Side-chain choices in a minibinder for SecB

The binder covers an exposed strand edge and a neighbouring helical surface on its target, the preprotein translocase subunit SecB from Sphingomonadaceae. The first strand of this 77-residue minibinder pairs with that edge, while its first helix lies against aromatic, aliphatic and charged side chains.

Target sequence: MAGNAATVDSKVYNALIGHATLRGIWMTESRFDMSPQVLDPDDVPLSHSLRTHDVEVTLEDEGVVYGFVRFEAVSRRKRKRVINVAAKYFVSYRVEGGCDQAMAELFMDRVGKLAAYPYFRALVASLVGQAGAQVPTLPIMTFQPRSIRYASDRETVAD

Starting binder: REVVLDWTTDPDGKVYFRVEISSSDKDDDKVRFIEGSIRVSSSSESASLFLFNLFFLLLSLGDDDEFIEEALESLLR

A model of the two together, with the target as the first chain:
């Protein structure tokens, strides 16, 4: 059978959001690795990477949509991994009125990732905080009152 | 869709970031790169918050390429 390439109209997608109910978000896998080297008072800066992956999506009977959302956060020093956090979240919705596979995939790629991301952010913050609590000089990890400013010398953004 | 956000902070507190957005929708592979920098006045925690909010925003944009530049500019205000 020749495959049909389905394009999801944004108006249909937005209506779908109004008819979807989150059934749950469950972390099903996690990995945390940290080199004690990250705790050293080193003047070499860290580089960081935050990544999402494609969502695996299943559409079941009765409008149940579920999938697995994966996030990965990596910190490196001199190209060596010193912090690695990865997690996989099972995300499930019920869509009133049902949907087809293409719509389910778009929905999970956007709404599902957005729904799971705060859980991953909290996981990373918790794990990094736990690692920091092992540092003998905890006051170094406590910051004084600060202000946030954006400089007007913003670099050119290129596509 | 895959989104990758990379960043580093120099000793003066300037954050350099790079975003890669990959799409293989409808047999059409697209990879897009956005680079920039931002200065935060006093805190790596403030830079971390900005970058997490940037990533959250990028996850919400979906397939609409023309909004990414406008969304990034709005976040930097």
């Amino acid at each position: 059978m020749a495959g049909n390439a389905a394009t999801v109209d944004s108006k249909v997608y937005n209506a779908l959001i109004g008819h979807a109910t989150l059934r749950g978000i469950w972390m099903t896998e996690s990995r945390f690795d940290m080199s004690p080297q990250v705790l050293d008072p080193d003047d070499v800066p860290l580089s960081h990477s935050l990544r999402t992956h494609d969502v695996e999506v299943t559409l079941e009977d009765e409008g149940v949509v579920y999938g697995f959302v994966r996030f990965e956060a990596v910190s490196r020093r001199k190209r060596k991994r010193v912090i690695n956090v990865a997690a996989k979240y099972f995300v499930s919705y019920r869509v009133e009125g049902g949907c087809d596979q293409a719509m389910a995939e778009l929905f999970m790629d956007r709404v599902g990732k957005l729904a799971a991301y705060p859980y991953f952010r909290a996981l990373v913050a918790s794990l990094v905080g736990q690692a920091g609590a092992q540092v003998p000089t905890l006051p170094i990890m406590t910051f004084q009152p600060r202000s946030i400013r954006y400089a007007s010398d913003r670099e050119t953004v290129a596509d | 869709r895959e989104v990758v956000l990379d960043w580093t902070t120099d000793p003066d507190g300037k954050v350099y970031f790079r975003v890669e957005i990959s799409s293989s929708d409808k047999d059409d592979d697209k990879v897009r790169f956005i680079e920039g920098s931002i200065r935060v006045s006093s805190s790596s925690e403030s830079a971390s918050l900005f970058l997490f909010n940037l990533f959250f925003l990028l996850l919400s944009l979906g397939d609409d390429d023309e909004f990414i530049e406008e969304a990034l500019e709005s976040l930097l205000r």

All structures and effects here come from comparing computed models, not from measurement. Each variant is made from and compared with the working design, meaning the best so far. Target residues are marked as such; all others belong to the binder.

1. Q: V3 pairs its backbone with target T52, F52 touches target Y117 and R121, and F55 touches target L50, T52 and Y117. What do V3A, F52L and F55I do? A: They are predicted to weaken binding, so the starting design stays. The variant cannot be placed reliably, leaving its contacts unknown. All three side chains shrink, which may leave too little hydrophobic surface to seat the binder.

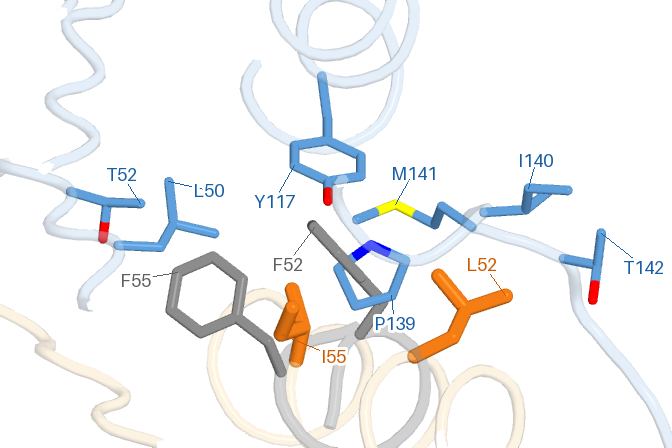
F52L and F55I, with old side chains in gray and new ones in orange, near target residues in blue, including L50, T52 and Y117. Dashes in these pictures mark polar contacts in a single prediction; the discussion ignores those that don't recur across predictions.

2. Q: The backbone of R1 hydrogen-bonds to target D54, D109 and K113, while D12 and S46 have no lasting contacts. What follows from R1M, D12K and S46E? A: Predicted affinity is about the same, and the variant is set aside. M1 keeps those bonds, which evidently do not require arginine, and E46 reaches target I148 without apparent benefit.

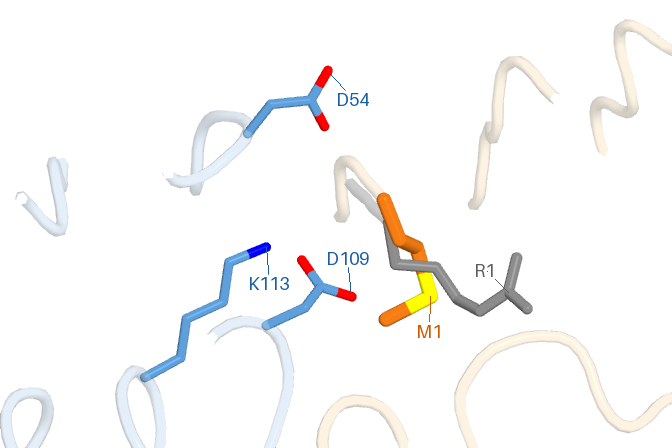
R1M beside target D54, D109 and K113.

3. Q: V3 pairs with target T52, F52 meets target Y117 and R121, and F56 meets target L114 and Y117. How do V3I, F52W and F56E fare? A: Predicted affinity is much higher, and this becomes the working design. W52 spreads across target L50, Y117, F120, R121 and V124, I3 lies against target T52, and E56 still touches target Y117. In the shifted pose, R1 gains a salt bridge to target D109. The larger indole probably fills a hydrophobic hollow, although no substitution is tested alone.

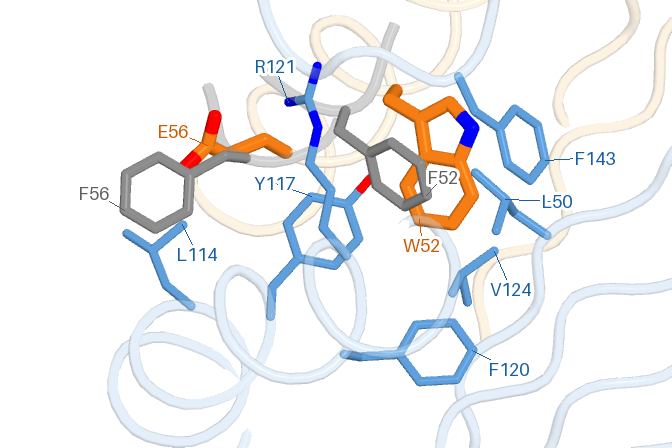
F52W and F56E among target L50, L114, Y117, F120, R121 and V124.

4. Q: L5 pairs with and rests against target L50, F55 contacts target L50, R51, T52, F71 and Y117, and L61 grazes target R110. What comes of L5I, F55I and L61Q? A: They are predicted to weaken binding greatly and are dropped. I5 retains only its backbone pairing, I55 reaches just target L50 and Y117, and Q61 makes no stable contact. Isoleucine at 55 probably cannot fill the space between the target's strand and helix as the ring does.

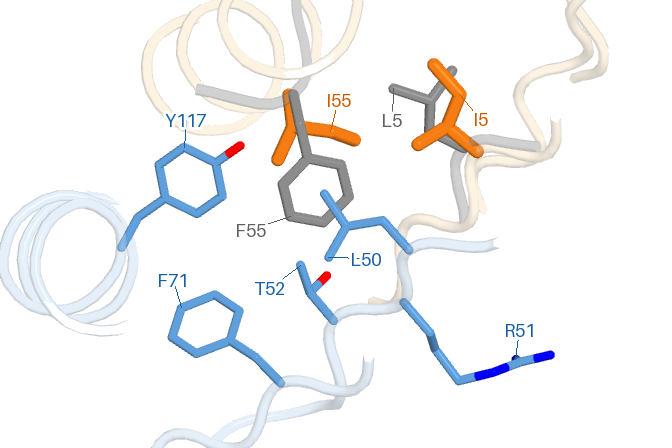
F55I and L5I with target L50, R51, T52, F71 and Y117.

5. Q: F50 has no lasting contact, L59 touches target T52, K113 and Y117, and S60 touches target L114. What is the effect of F50K, L59I and S60Q? A: They are predicted to strengthen binding, and all three join the working design. I59 exchanges target T52 for target L114, which Q60 also touches, while K50 remains unengaged. A closer fit to the target helix may outweigh the loss of L5's packing against target L50 and D63's salt bridge to target R110, but the credit cannot be divided.

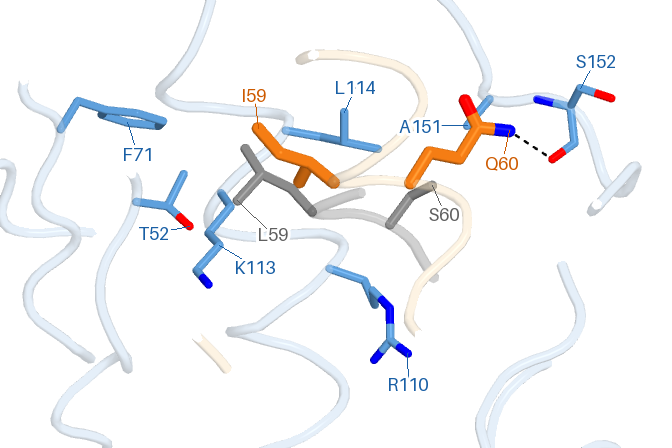
L59I and S60Q near target T52, R110, K113 and L114.

6. Q: R1 has its backbone bonds and a salt bridge to target D109, T8 hydrogen-bonds to target L46 and touches target S47, and D28 is unengaged. What happens with R1P, T8I and D28K? A: Predicted affinity hardly moves, so the working design stands. P1 keeps only the backbone bond to target K113, while I8 lies along target P45, L46 and S47. The added packing may offset the lost polar contacts.

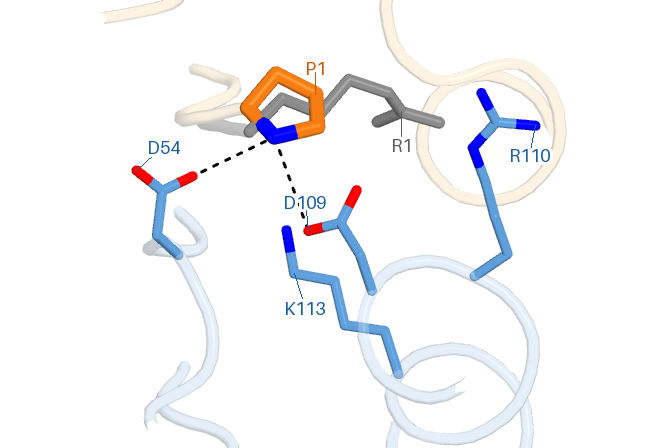
R1P beside target D54, D109, R110 and K113.

7. Q: D6 hydrogen-bonds to target S49, W52 sits among target L50, A73, Y117, F120, R121 and V124, and F67 has no stable contact. How do D6H, W52D and F67R compare? A: Predicted affinity is lower, and none is kept. H6 touches target S49 without the hydrogen bond. D52 hydrogen-bonds to target Y117 and forms a salt bridge with target R121, but these probably cannot repay the loss of the indole's hydrophobic packing.

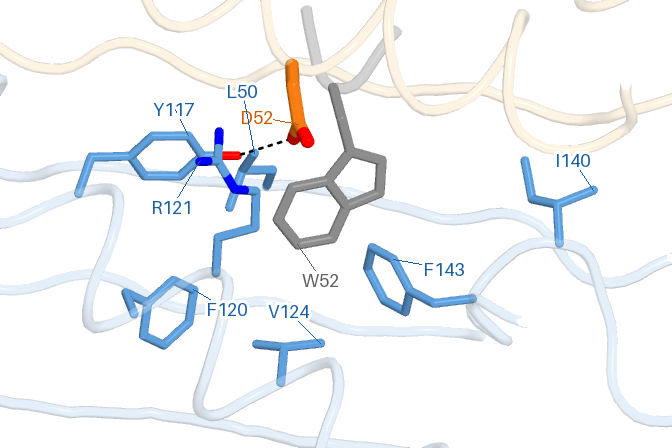
W52D among target L50, Y117, F120, R121 and V124.

8. Q: N53 hydrogen-bonds to target R121, whereas D65 and E66 lack consistent partners. What do N53W, D65M and E66L bring? A: The set is predicted to weaken binding and is discarded. W53 and L66 find no lasting contact, though M65 meets target Y150. Losing the small polar partner of the target arginine is a plausible cause.

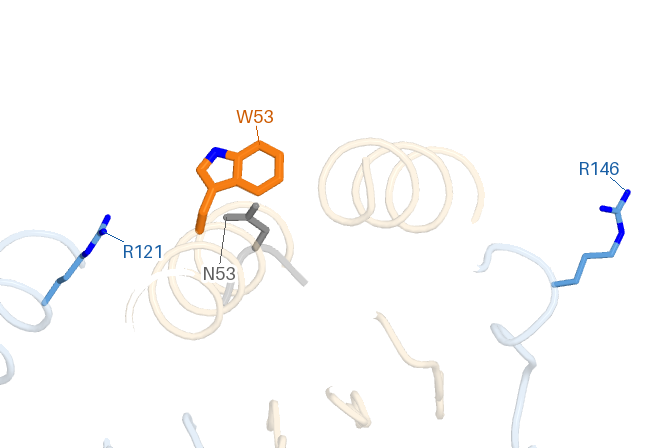
N53W with target R121 and R146.

9. Q: I3 pairs its backbone with target T52, and E45 and D64 are unengaged. What results from I3N, E45L and D64V? A: Predicted affinity is lower, leaving the working design unchanged. N3 adds hydrogen bonds to target T52 and K113, but the binder shifts and F55 loses target F71. Stripping water from the amide and disturbing nearby packing may cost more than the new bonds return.

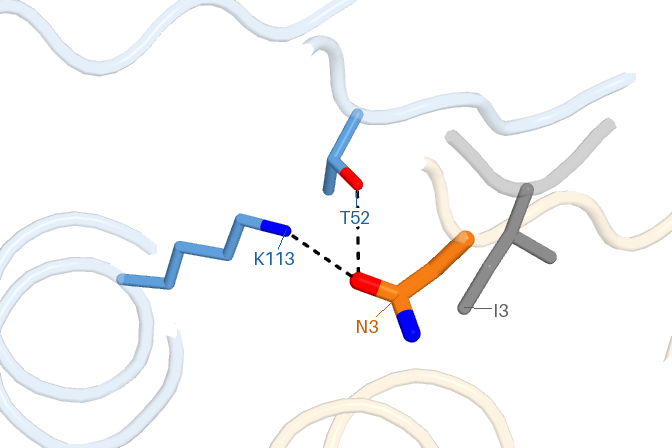
I3N beside target T52 and K113.

10. Q: E56 rests against target Y117, while F33 and E66 make no regular contact. How does a variant with F33L, E56V and E66D do? A: Its predicted affinity is lower, and it is not retained. V56 still touches target Y117, but I59 no longer does, and L33 and D66 stay unengaged. Valine, which branches close to the backbone, may suit this helical position poorly, though the other substitutions could contribute.

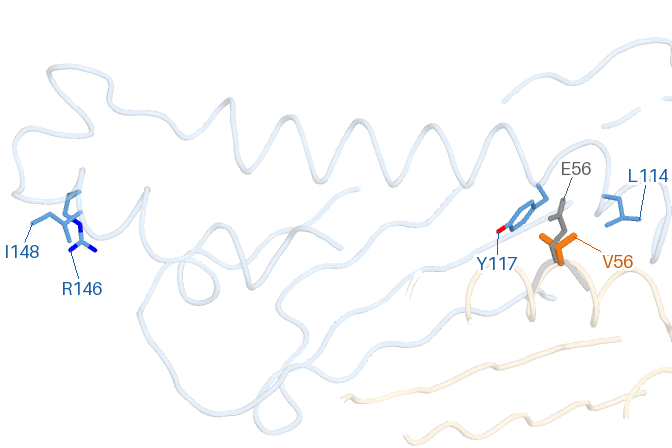
E56V near target L114, Y117, R146 and I148.

11. Q: I59 contacts target K113, L114 and Y117, Q60 contacts target L114, and D65 has no fixed partner. What follows from I59W, Q60W and D65V? A: Predicted affinity is far lower, so the working design stays. W59 adds target F71 and R110, and W60 reaches target Y13, but R1 loses its backbone bonds to target D109 and K113. The two bulky rings probably push the binder out of its earlier seat despite making new contacts.

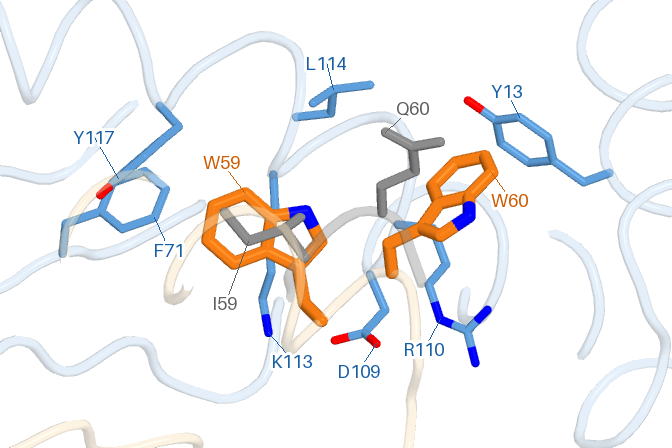
I59W and Q60W among target Y13, F71, R110, K113, L114 and Y117.

12. Q: L61 brushes target R110, D63 brushes target N4 and R110, and E70 is unengaged. What do L61Y, D63E and E70L do? A: They leave predicted binding essentially unchanged and are not adopted. E63 still only grazes target R110, and Y61 and L70 make no lasting contact, suggesting that these positions are peripheral.

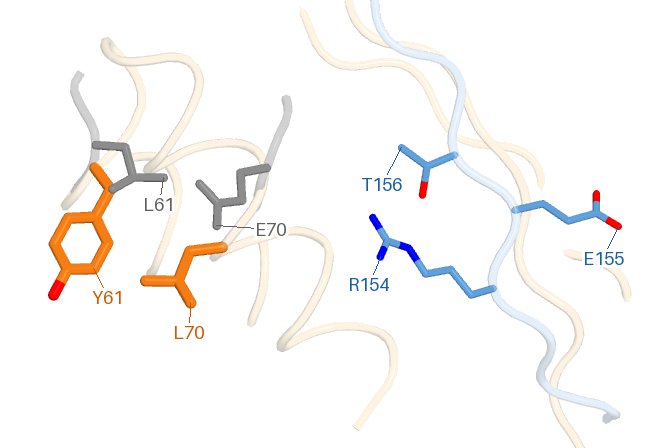
L61Y and E70L with target R154, E155 and T156.

13. Q: E66, A71 and L72, in the binder's second helix, have no stable target contacts. What comes of E66I, A71Y and L72I? A: Predicted affinity is similar, and the working design carries on. None of the new side chains engages the target, although E56 picks up target L114. Added hydrophobic surface seems to offer little without a partner.

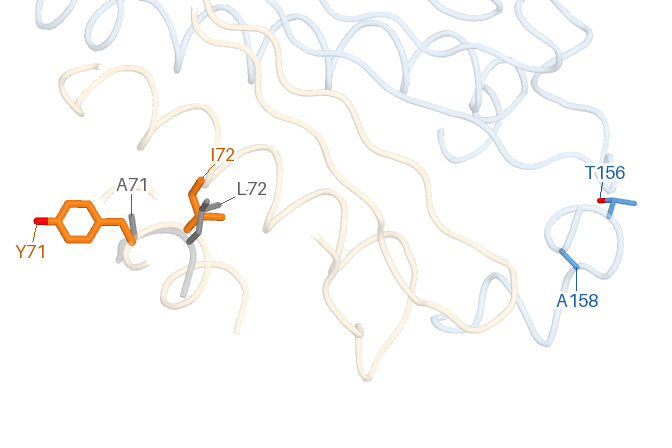
A71Y and L72I with target T156 and A158.

14. Q: E56 lies against target Y117, and I34 and E69 lack regular partners. How do I34M, E56T and E69L fare? A: They are predicted to weaken binding and are left behind. T56 keeps target Y117, and M34 and L69 gain nothing, so the contacts do not explain the result. Threonine shares valine's branching and favors helices less than glutamate does, which may matter at 56.

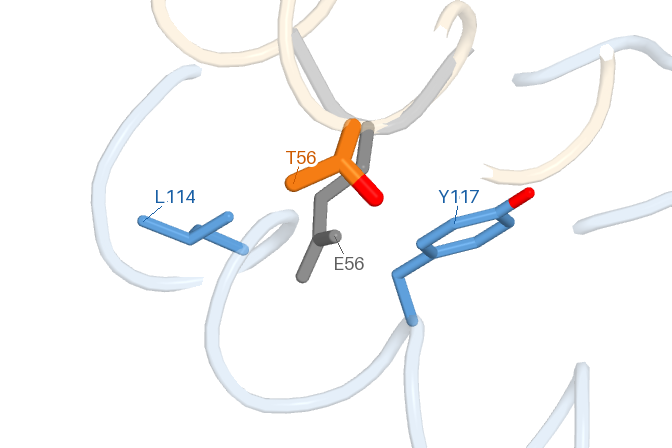
E56T near target L114 and Y117, with the old binder laid onto the new pose.

15. Q: R1 forms a salt bridge with target D109 close to target R110, W7 pairs with target H48 and lies against target H48 and L50, and A71 is unengaged. What happens with R1E, W7I and A71I? A: Predicted affinity is much lower, and the variant is dropped. E1 keeps the backbone bonds and bridges to target R110, but sits near the like charge of target D109. I7 stays paired yet packs against target F143 instead, and I71 finds no partner. T8 also loses its bond to target L46, and F55 loses target F71. Since position 1 tolerates methionine and proline in other variants, losing the indole is a likely cause, though charge reversal may contribute.

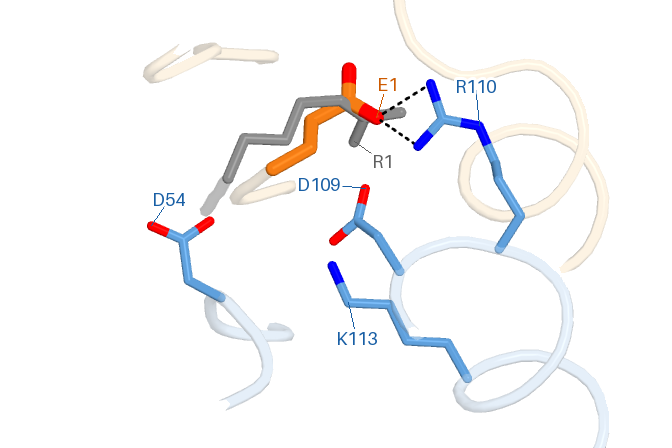
R1E beside target D54, D109, R110 and K113.

16. Q: S48, F67 and E69 make no consistent contact with the target. What is the effect of S48A, F67K and E69L? A: Predicted binding stays about level, and nothing is carried forward. The replacements are equally unengaged, which probably explains why changes in charge and polarity matter little here.

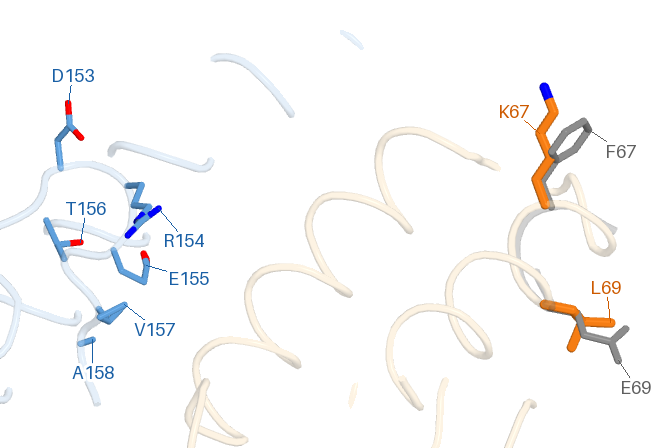
E69L and F67K with the target stretch from D153 to A158.

17. Q: L49 lightly touches target R121, while F67 and E70 have no lasting partners. How do L49T, F67L and E70S compare? A: Predicted affinity shows no clear change, so the working design remains. T49 skims target R121 and Q144, and L67 and S70 stay unengaged. Such glancing contacts probably contribute little.

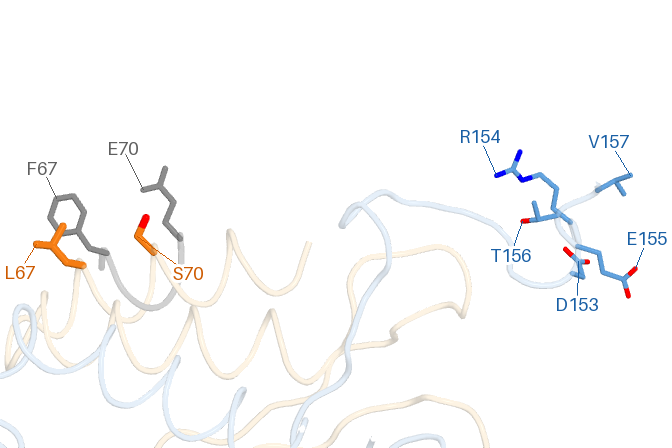
F67L and E70S with the target stretch from D153 to V157.

The best design overall is variant 5, which carries V3I, F50K, F52W, F56E, L59I and S60Q. Its predicted affinity is much higher than that of the start, and its interface is modelled with confidence.

Final binder: REIVLDWTTDPDGKVYFRVEISSSDKDDDKVRFIEGSIRVSSSSESASLKLWNLFELLIQLGDDDEFIEEALESLLR

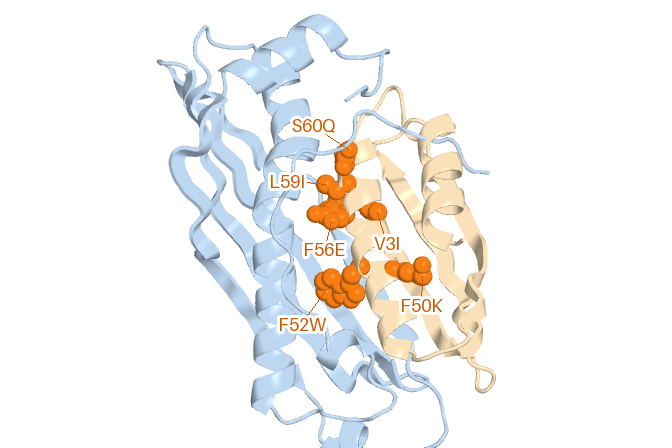
The whole final complex, with the target in pale blue, the binder in pale orange and side chains that differ from the start as orange spheres.

The predictions favor a binder that pairs strand positions 3, 5 and 7 with target T52, L50 and H48 and sets aromatic side chains alongside that pairing. Tryptophan at 52 reaches target L50, Y117, F120 and V124, phenylalanine at 55 spans target L50, F71 and Y117, and tryptophan at 7 covers target H48 and L50.

Around this core, they favor isoleucine at 3, leucine at 5 and a small hydrogen-bonding residue at 53 facing target R121. Along the target helix, the preferred combination is helix-friendly glutamate at 56, medium-sized isoleucine at 59 and glutamine at 60. Position 1 appears to work largely through its backbone, and the binder's second helix offers little predicted gain.

The predictions argue against shrinking the aromatics at 7, 52 and 55, trading hydrophobic side chains for polar ones at 3 or 52, placing valine or threonine at 56, and introducing tryptophan at 53 or at 59 and 60 together. Because the substitutions come in groups, each of these single-position preferences remains an inference.